The binder covered a mostly helical face of a DUF4325 domain-containing protein from Rhodobacterales, together with the adjoining loops, a surface that mixes charged, polar and hydrophobic side chains. Nothing was tested at the bench, and the structures and all effects on binding are a model's predictions.

The target sequence: MLTIDLSKLTRHKVTMLTGHPRGLEARTMYALDAIDGADETAVIVAPVELDTITPSFVQGFLAASLRHLGEENLRRKYDVSHLPSFLQEDFETGLQRLLLHLRAKNKVVH

The starting binder, a 79-residue miniprotein: SEEELLEEIEKEIEKLLRELLKEARNVIEKIRKKYPNITYTIEVFISKEGYLVVRVTVTYANGVKQIFNADWGIDELLN

Co-folded model of the target and the binder:
């Protein structure tokens, strides 16, 4: 079991994790590609000052994991249950936006 | 047909812009609940890296500024 400690991103200065490029940078910092390929799970923890994680950040952070693992395995791989409920909701909102875009991309529209 | 593909792409971009604006508005409202005397500006553009970007600059009562983006890679709509 691995730990993803978001305080490495906030560094006591940042209260919000926003933006797709920031999500991609975080993905690299925590080596999520390697975690996705391993048999290990990762628990996500956050510092007390973090009050917001936006869907754009979640997209950059987890879109590649969603494509590789699928929804069910992604939810098992990344444990958000130790976060405050408002951050769990932020992650869920971002994941739902990713899933909506995935479903729209797979549909024939018109 | 190529026309149908272009219309689908336009529809997806419009949907994406609405989602990004909603994301930005939600963050602004969360900030306003804590700091009711903020002002803000919004810029919308396509970045050189190919993101549709909604950039918000928040100005706090003491003059401090904070910038955040709601953005999405347009190429991911096409792949």
């Amino acid at each position: 079991m691995l730990t993803i400690d978001l305080s490495k991103l906030t560094r006591h200065k940042v209260t919000m994790l926003t933006g797709h490029p920031r999500g991609l940078e975080a993905r690299t910092m925590y080596a999520l590609d390697a975690i996705d390929g391993a048999d290990e799970t990762a628990v996500i923890v956050a510092p007390v000052e973090l009050d917001t994680i936006t869907p754009s950040f979640v997209q950059g952070f987890l879109a590649a994991s969603l494509r590789h693992l699928g929804e069910e395995n992604l939810r098992r791989k990344y444990d958000v249950s130790h976060l405050p409920s408002f951050l769990q909701e932020d992650f869920e909102t971002g994941l739902q936006r990713l899933l909506l875009h995935l479903r729209a991309k797979n549909k024939v529209v018109h | 047909s190529e026309e149908e593909l272009l219309e689908e792409i336009e529809k997806e971009i419009e949907k994406l812009l609405r989602e990004l604006l909603k994301e930005a508005r939600n963050v602004i409202e969360k900030i306003r609940k804590k700091y009711p005397n903020i002002t803000y500006t919004i810029e919308v553009f396509i970045s050189k890296e190919g993101y549709l970007v909604v950039r918000v600059t928040v100005t706090y009562a003491n003059g401090v500024k904070q910038i955040f983006n709601a953005d999405w890679g347009i190429d991911e709509l096409l792949n």

The binder's first helix ran from the target's R97 and H101, past T54 to S56, to the loop residues M16, D51 and T52. Its second and third strands met the target around T18 to P21, and its second helix reached the target's Q59.

The first step made the replacement E23Q in the first helix, and the modelled interface deteriorated sharply. The glutamate had lain against the target's T54, P55 and S56, hydrogen bonding to T54 and to both the side chain and backbone of S56, and pairing with R97. With glutamine, no reliable binding arrangement emerged. The two side chains are nearly the same shape, so the charged carboxylate was probably what mattered.

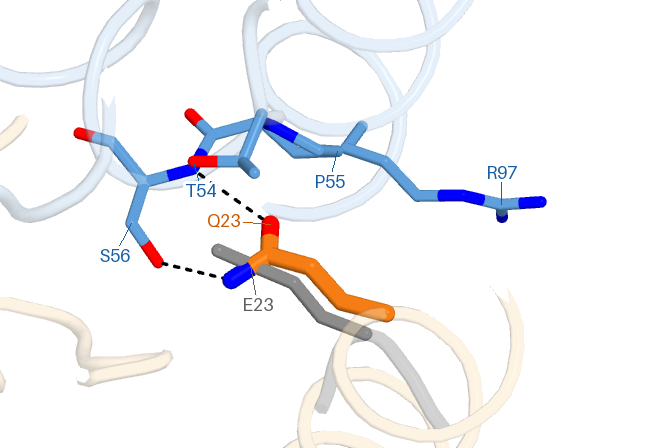
E23Q beside target T54, P55, S56 and R97, with the old side chain gray, the new one orange and target residues blue. These views use one predicted model apiece and draw its polar contacts as dashes; the description keeps to bonds found in a majority of the models.

The second step combined V27T in the first helix with L77I in the second, and the modelled interface improved. Threonine leaned on the target's M16 as valine had, while position 77 traded a glancing contact with the target's H101 for one with K105. The binder's F68 also reached M16, perhaps burying it better, though neither replacement could be credited alone. Both entered the working design.

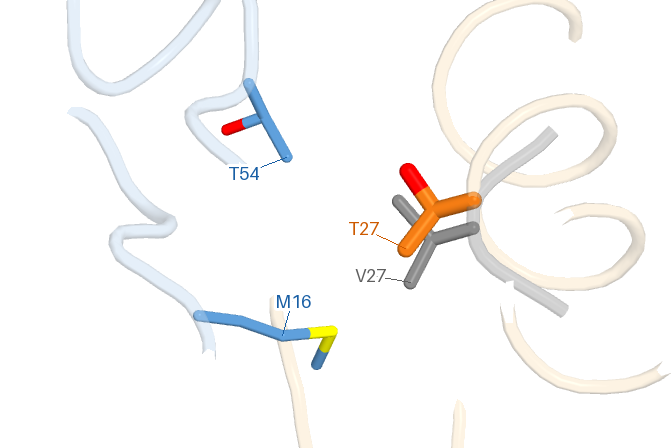
V27T with target M16 and T54.

Next came I9D and E12N, early in the first helix, which left the modelled interface essentially unchanged. Position 9 made no lasting contact either way, and position 12 only lost a faint touch on the target's A104. Neither was kept.

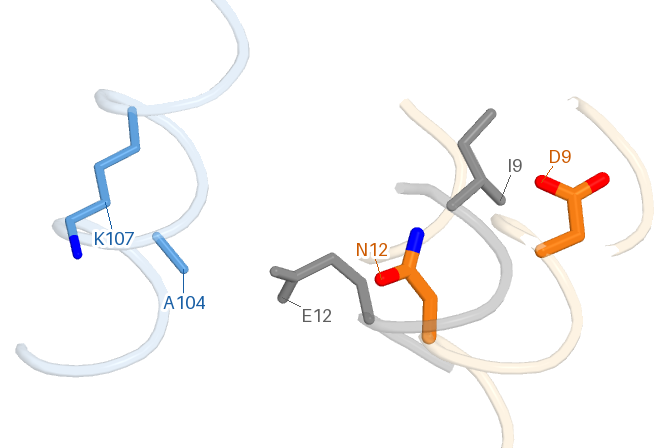
E12N and I9D with target A104 and K107.

E8D, in the same stretch, was expected to make little difference and was also dropped. Neither acid engaged the target. Here and in the previous step, a backbone hydrogen bond from the binder's E76 to the target's K105 vanished, apparently at little cost.

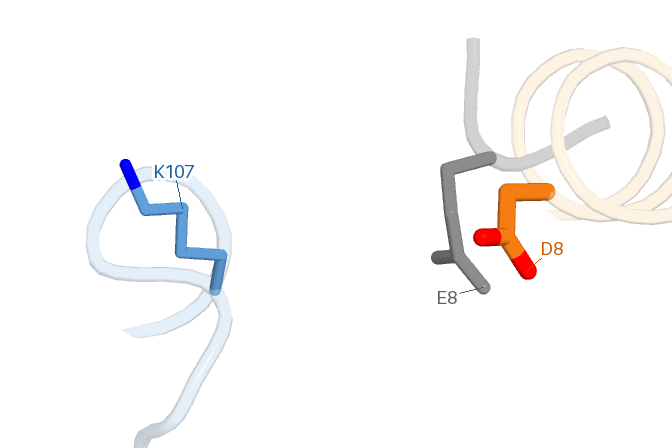
E8D with target K107.

The fifth step, Y51H in the second strand, was expected to give a weaker binder. Tyrosine had hydrogen bonded to the target's H20 and rested against H20 and P21, whereas histidine only grazed H20. The smaller ring probably lacked the reach, and tyrosine stayed.

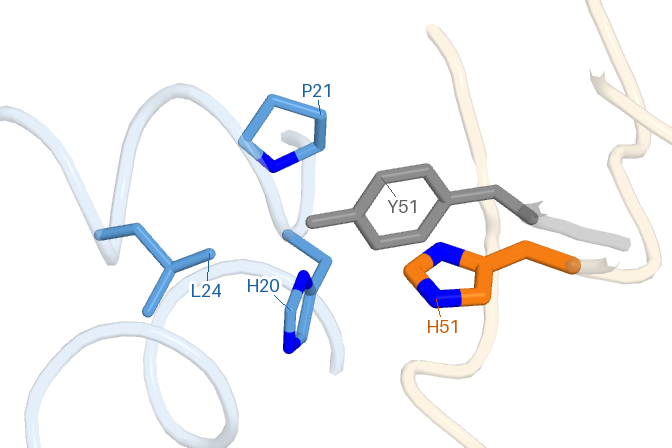
Y51H with target H20, P21 and L24.

With G73P, at the end of the third strand, the modelled interface improved. Glycine had made no steady contact, but the proline ring settled against the target's H20. Proline also restricts the backbone, which may have helped hold this segment in place. It joined the working design.

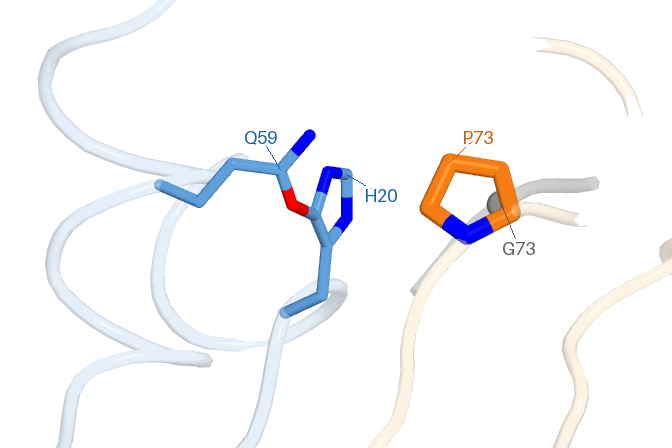
G73P with target H20 and Q59.

The seventh step brought K30L in the first helix, N69H in the third strand and E76D in the second helix, and was expected to hurt badly. Lysine had lain against the target's T52 and formed a salt bridge with D90, while leucine lost the bridge and scarcely reached T52. Meanwhile H69 made a backbone hydrogen bond with the target's G19, and D76 paired with its K105. Losing the lysine was a plausible cause, but it was not tested separately, and all three were discarded.

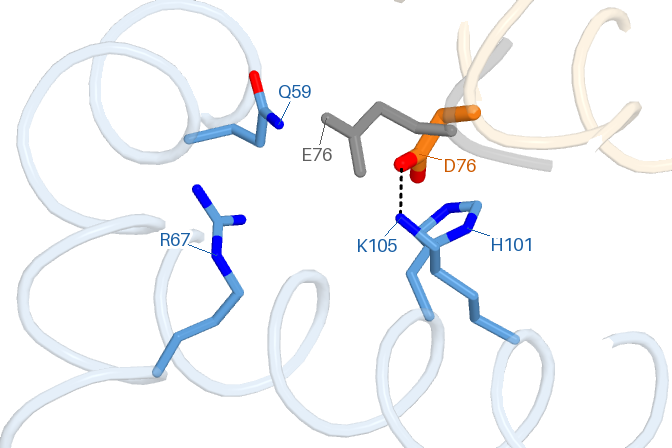
E76D with target Q59, R67, H101 and K105.

K22R in the first helix, together with D71N in the third strand, made the modelled interface deteriorate. Neither basic residue at 22 held on to the target, and asparagine kept the aspartate's hydrogen bonds to the target's H20 backbone and, through its own backbone, to S56. The contacts did not explain the loss, although the charge at 71 may have counted. The working design stood.

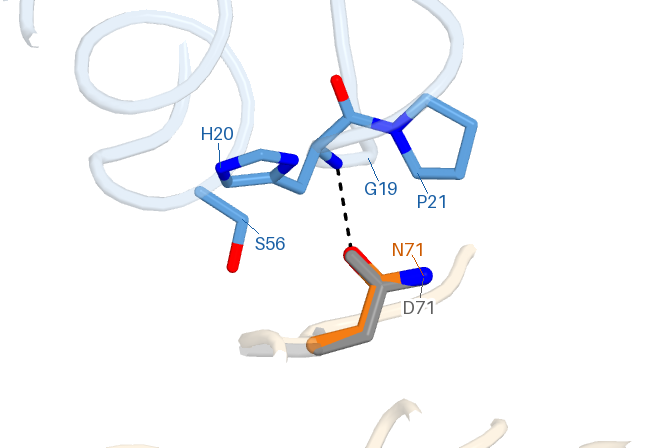
D71N with target G19, H20, P21 and S56.

The ninth step paired W72Y in the third strand with L78V in the second helix, and the result was expected to be a stronger binder. Tryptophan had touched the target's Q59, L98 and H101, and tyrosine gave up L98 for H20. Valine brushed the target's V108, where leucine had made no steady contact. The smaller, more polar ring may have suited a site flanked by histidines, but the replacements were only tried together. Both were carried forward.

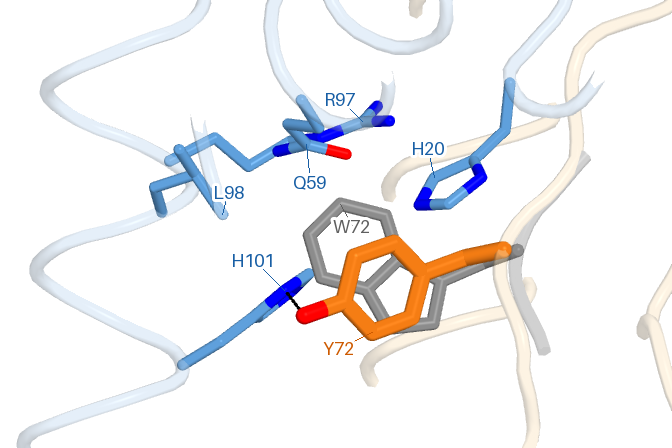
W72Y with target H20, Q59, R97, L98 and H101.

Then K22E and N26D in the first helix, with N69D in the third strand, were expected to help. E22 formed a salt bridge with the target's R97 as the binder's E23 relinquished its own, and D26 came just within reach of that arginine. D69 turned a loose approach to the target's T18 and G19 into a backbone hydrogen bond with G19. Swapping a positive charge for a negative one beside an arginine made chemical sense, though its share of the gain was unknown. The working design took all three.

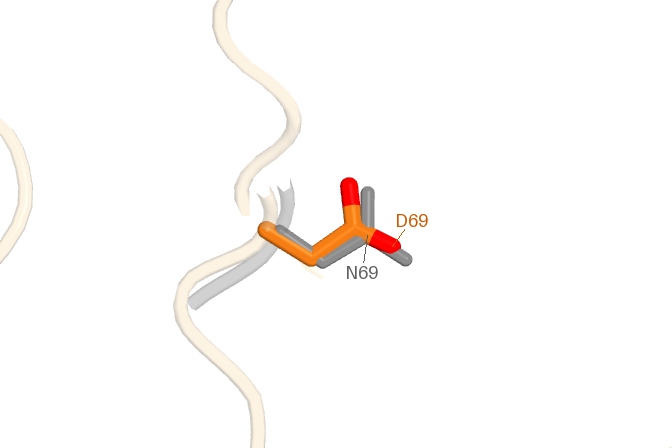
N69D, with no target residue near enough to be drawn.

In the eleventh step, E23M and D71N, the modelled interface deteriorated greatly. Methionine fitted against the target's P55, S56 and R97 but made none of the glutamate's hydrogen bonds, and the binder's T27 and K30 slipped off the target's M16 and T52. N71 again kept its hydrogen bonds. New contacts, including a salt bridge from the binder's D26 to R97, did not compensate. The first step pointed to position 23 as the larger problem, and the pair was rejected.

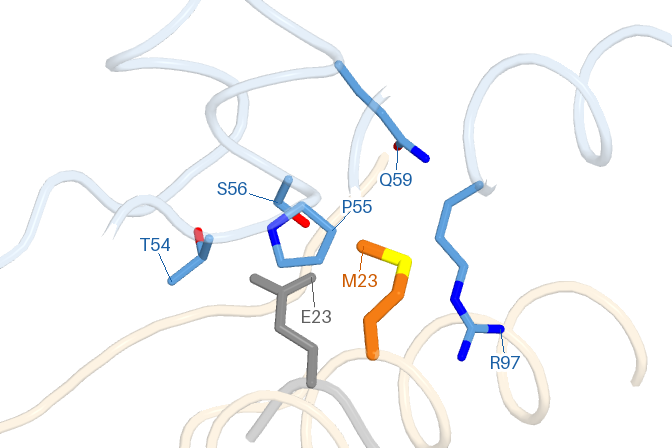
E23M with target T54, P55, S56, Q59 and R97.

D71G, tried alone, was expected to hurt. The backbone bond to the target's S56 survived, but the hydrogen bond to the H20 backbone went with the side chain, and the binder's D69 let go of the target's G19. Despite extra packing along the target's L98 to A104, the aspartate seemed necessary to secure this strand, and it was retained.

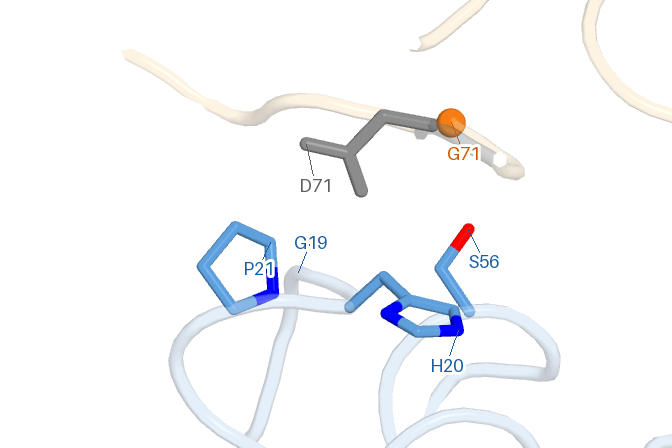
D71G with target G19, H20, P21 and S56.

Reversing a charge in the second helix with E76R gave what was expected to be a weaker binder. The glutamate had by now formed salt bridges with the target's R67 and K105. Arginine lost them and put a positive charge near R67, presumably repelling it, so E76 remained.

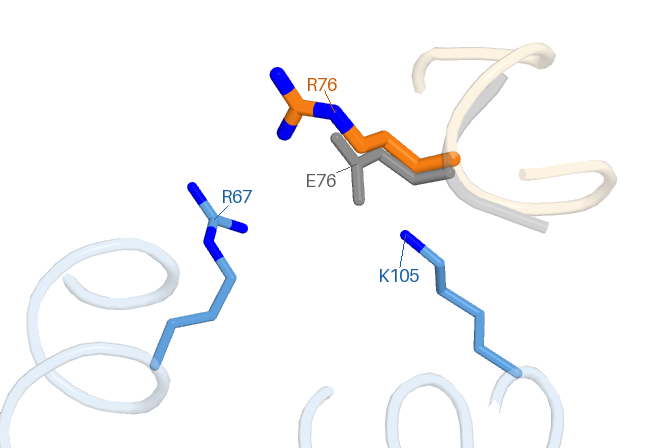
E76R with target R67 and K105.

After E12R in the first helix, the modelled interface was about as good as before. Arginine rested on the target's V108, where glutamate had merely skimmed A104, but this peripheral contact brought no clear benefit and the replacement was left out.

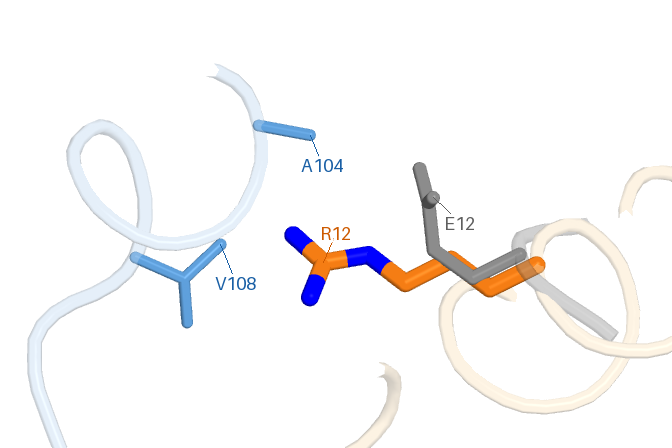
E12R with target A104 and V108.

The fifteenth step, E22Q with D71I, was expected to hurt severely, and no dependable complex was predicted. It removed both the charge that paired with the target's R97 and the side chain that hydrogen bonded to its H20 backbone. Earlier designs had docked without an acid at 22, which cast suspicion on the branched, nonpolar isoleucine without isolating it. Neither was adopted.

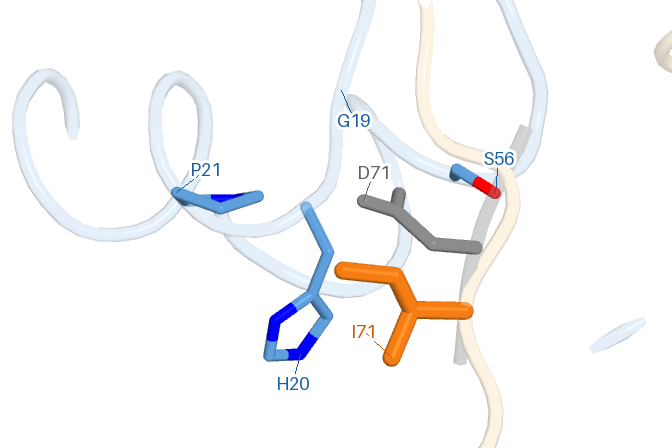
D71I with target G19, H20, P21 and S56.

With L20I and E23D, both in the first helix, the modelled interface deteriorated steeply. Isoleucine lost the leucine's slight contact with the target's S56. Aspartate touched the target's P55 and paired with R97 but made no hydrogen bonds to T54 or S56, and the binder's K30 left T52. Being one carbon shorter, it probably could not reach those partners. This pair too was set aside.

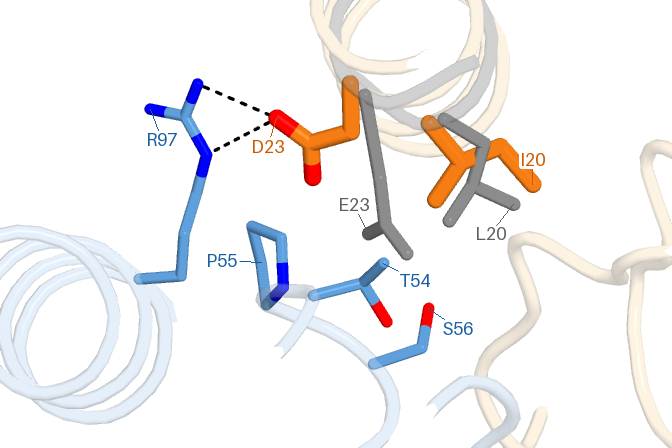
E23D and L20I with target T54, P55, S56 and R97.

The best design was therefore the one from the tenth step, carrying K22E, N26D, V27T, N69D, W72Y, G73P, L77I and L78V. Its interface was confidently predicted, and it was expected to be a much stronger binder than the starting design.

Its sequence: SEEELLEEIEKEIEKLLRELLEEARDTIEKIRKKYPNITYTIEVFISKEGYLVVRVTVTYANGVKQIFDADYPIDEIVN

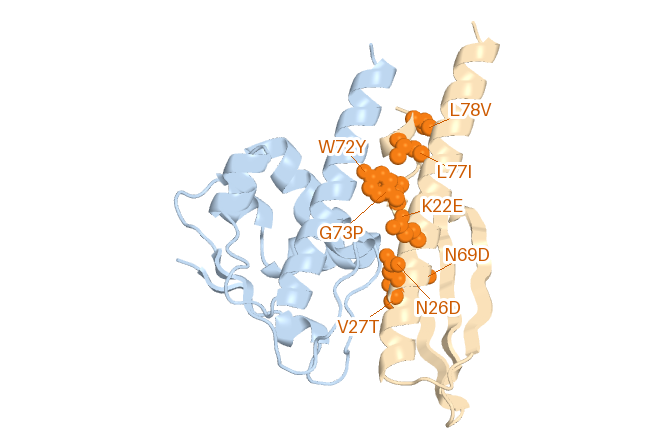
The whole final complex, with the target pale blue, the binder pale orange and side chains that differ from the start as orange spheres.

Above all, the predictions favored glutamate at binder position 23, with both the charge and the length to engage the target's T54 and S56. Around the target's H20 they favored aspartate at 71, tyrosine at 51, proline at 73 and, less certainly, tyrosine at 72. The target's basic residues were best met by acids, with E22 facing R97 and E76 facing R67 and K105. The binder's K30 and K34 answered the target's D90 and D51, while T27, I31 and F68 covered M16 and the backbone at 69 bonded to G19. The changes to avoid were neutralizing or shortening E23, giving up D71, shrinking Y51 and placing a positive charge at 76, while those tried at binder positions 8, 9 and 12 offered little either way.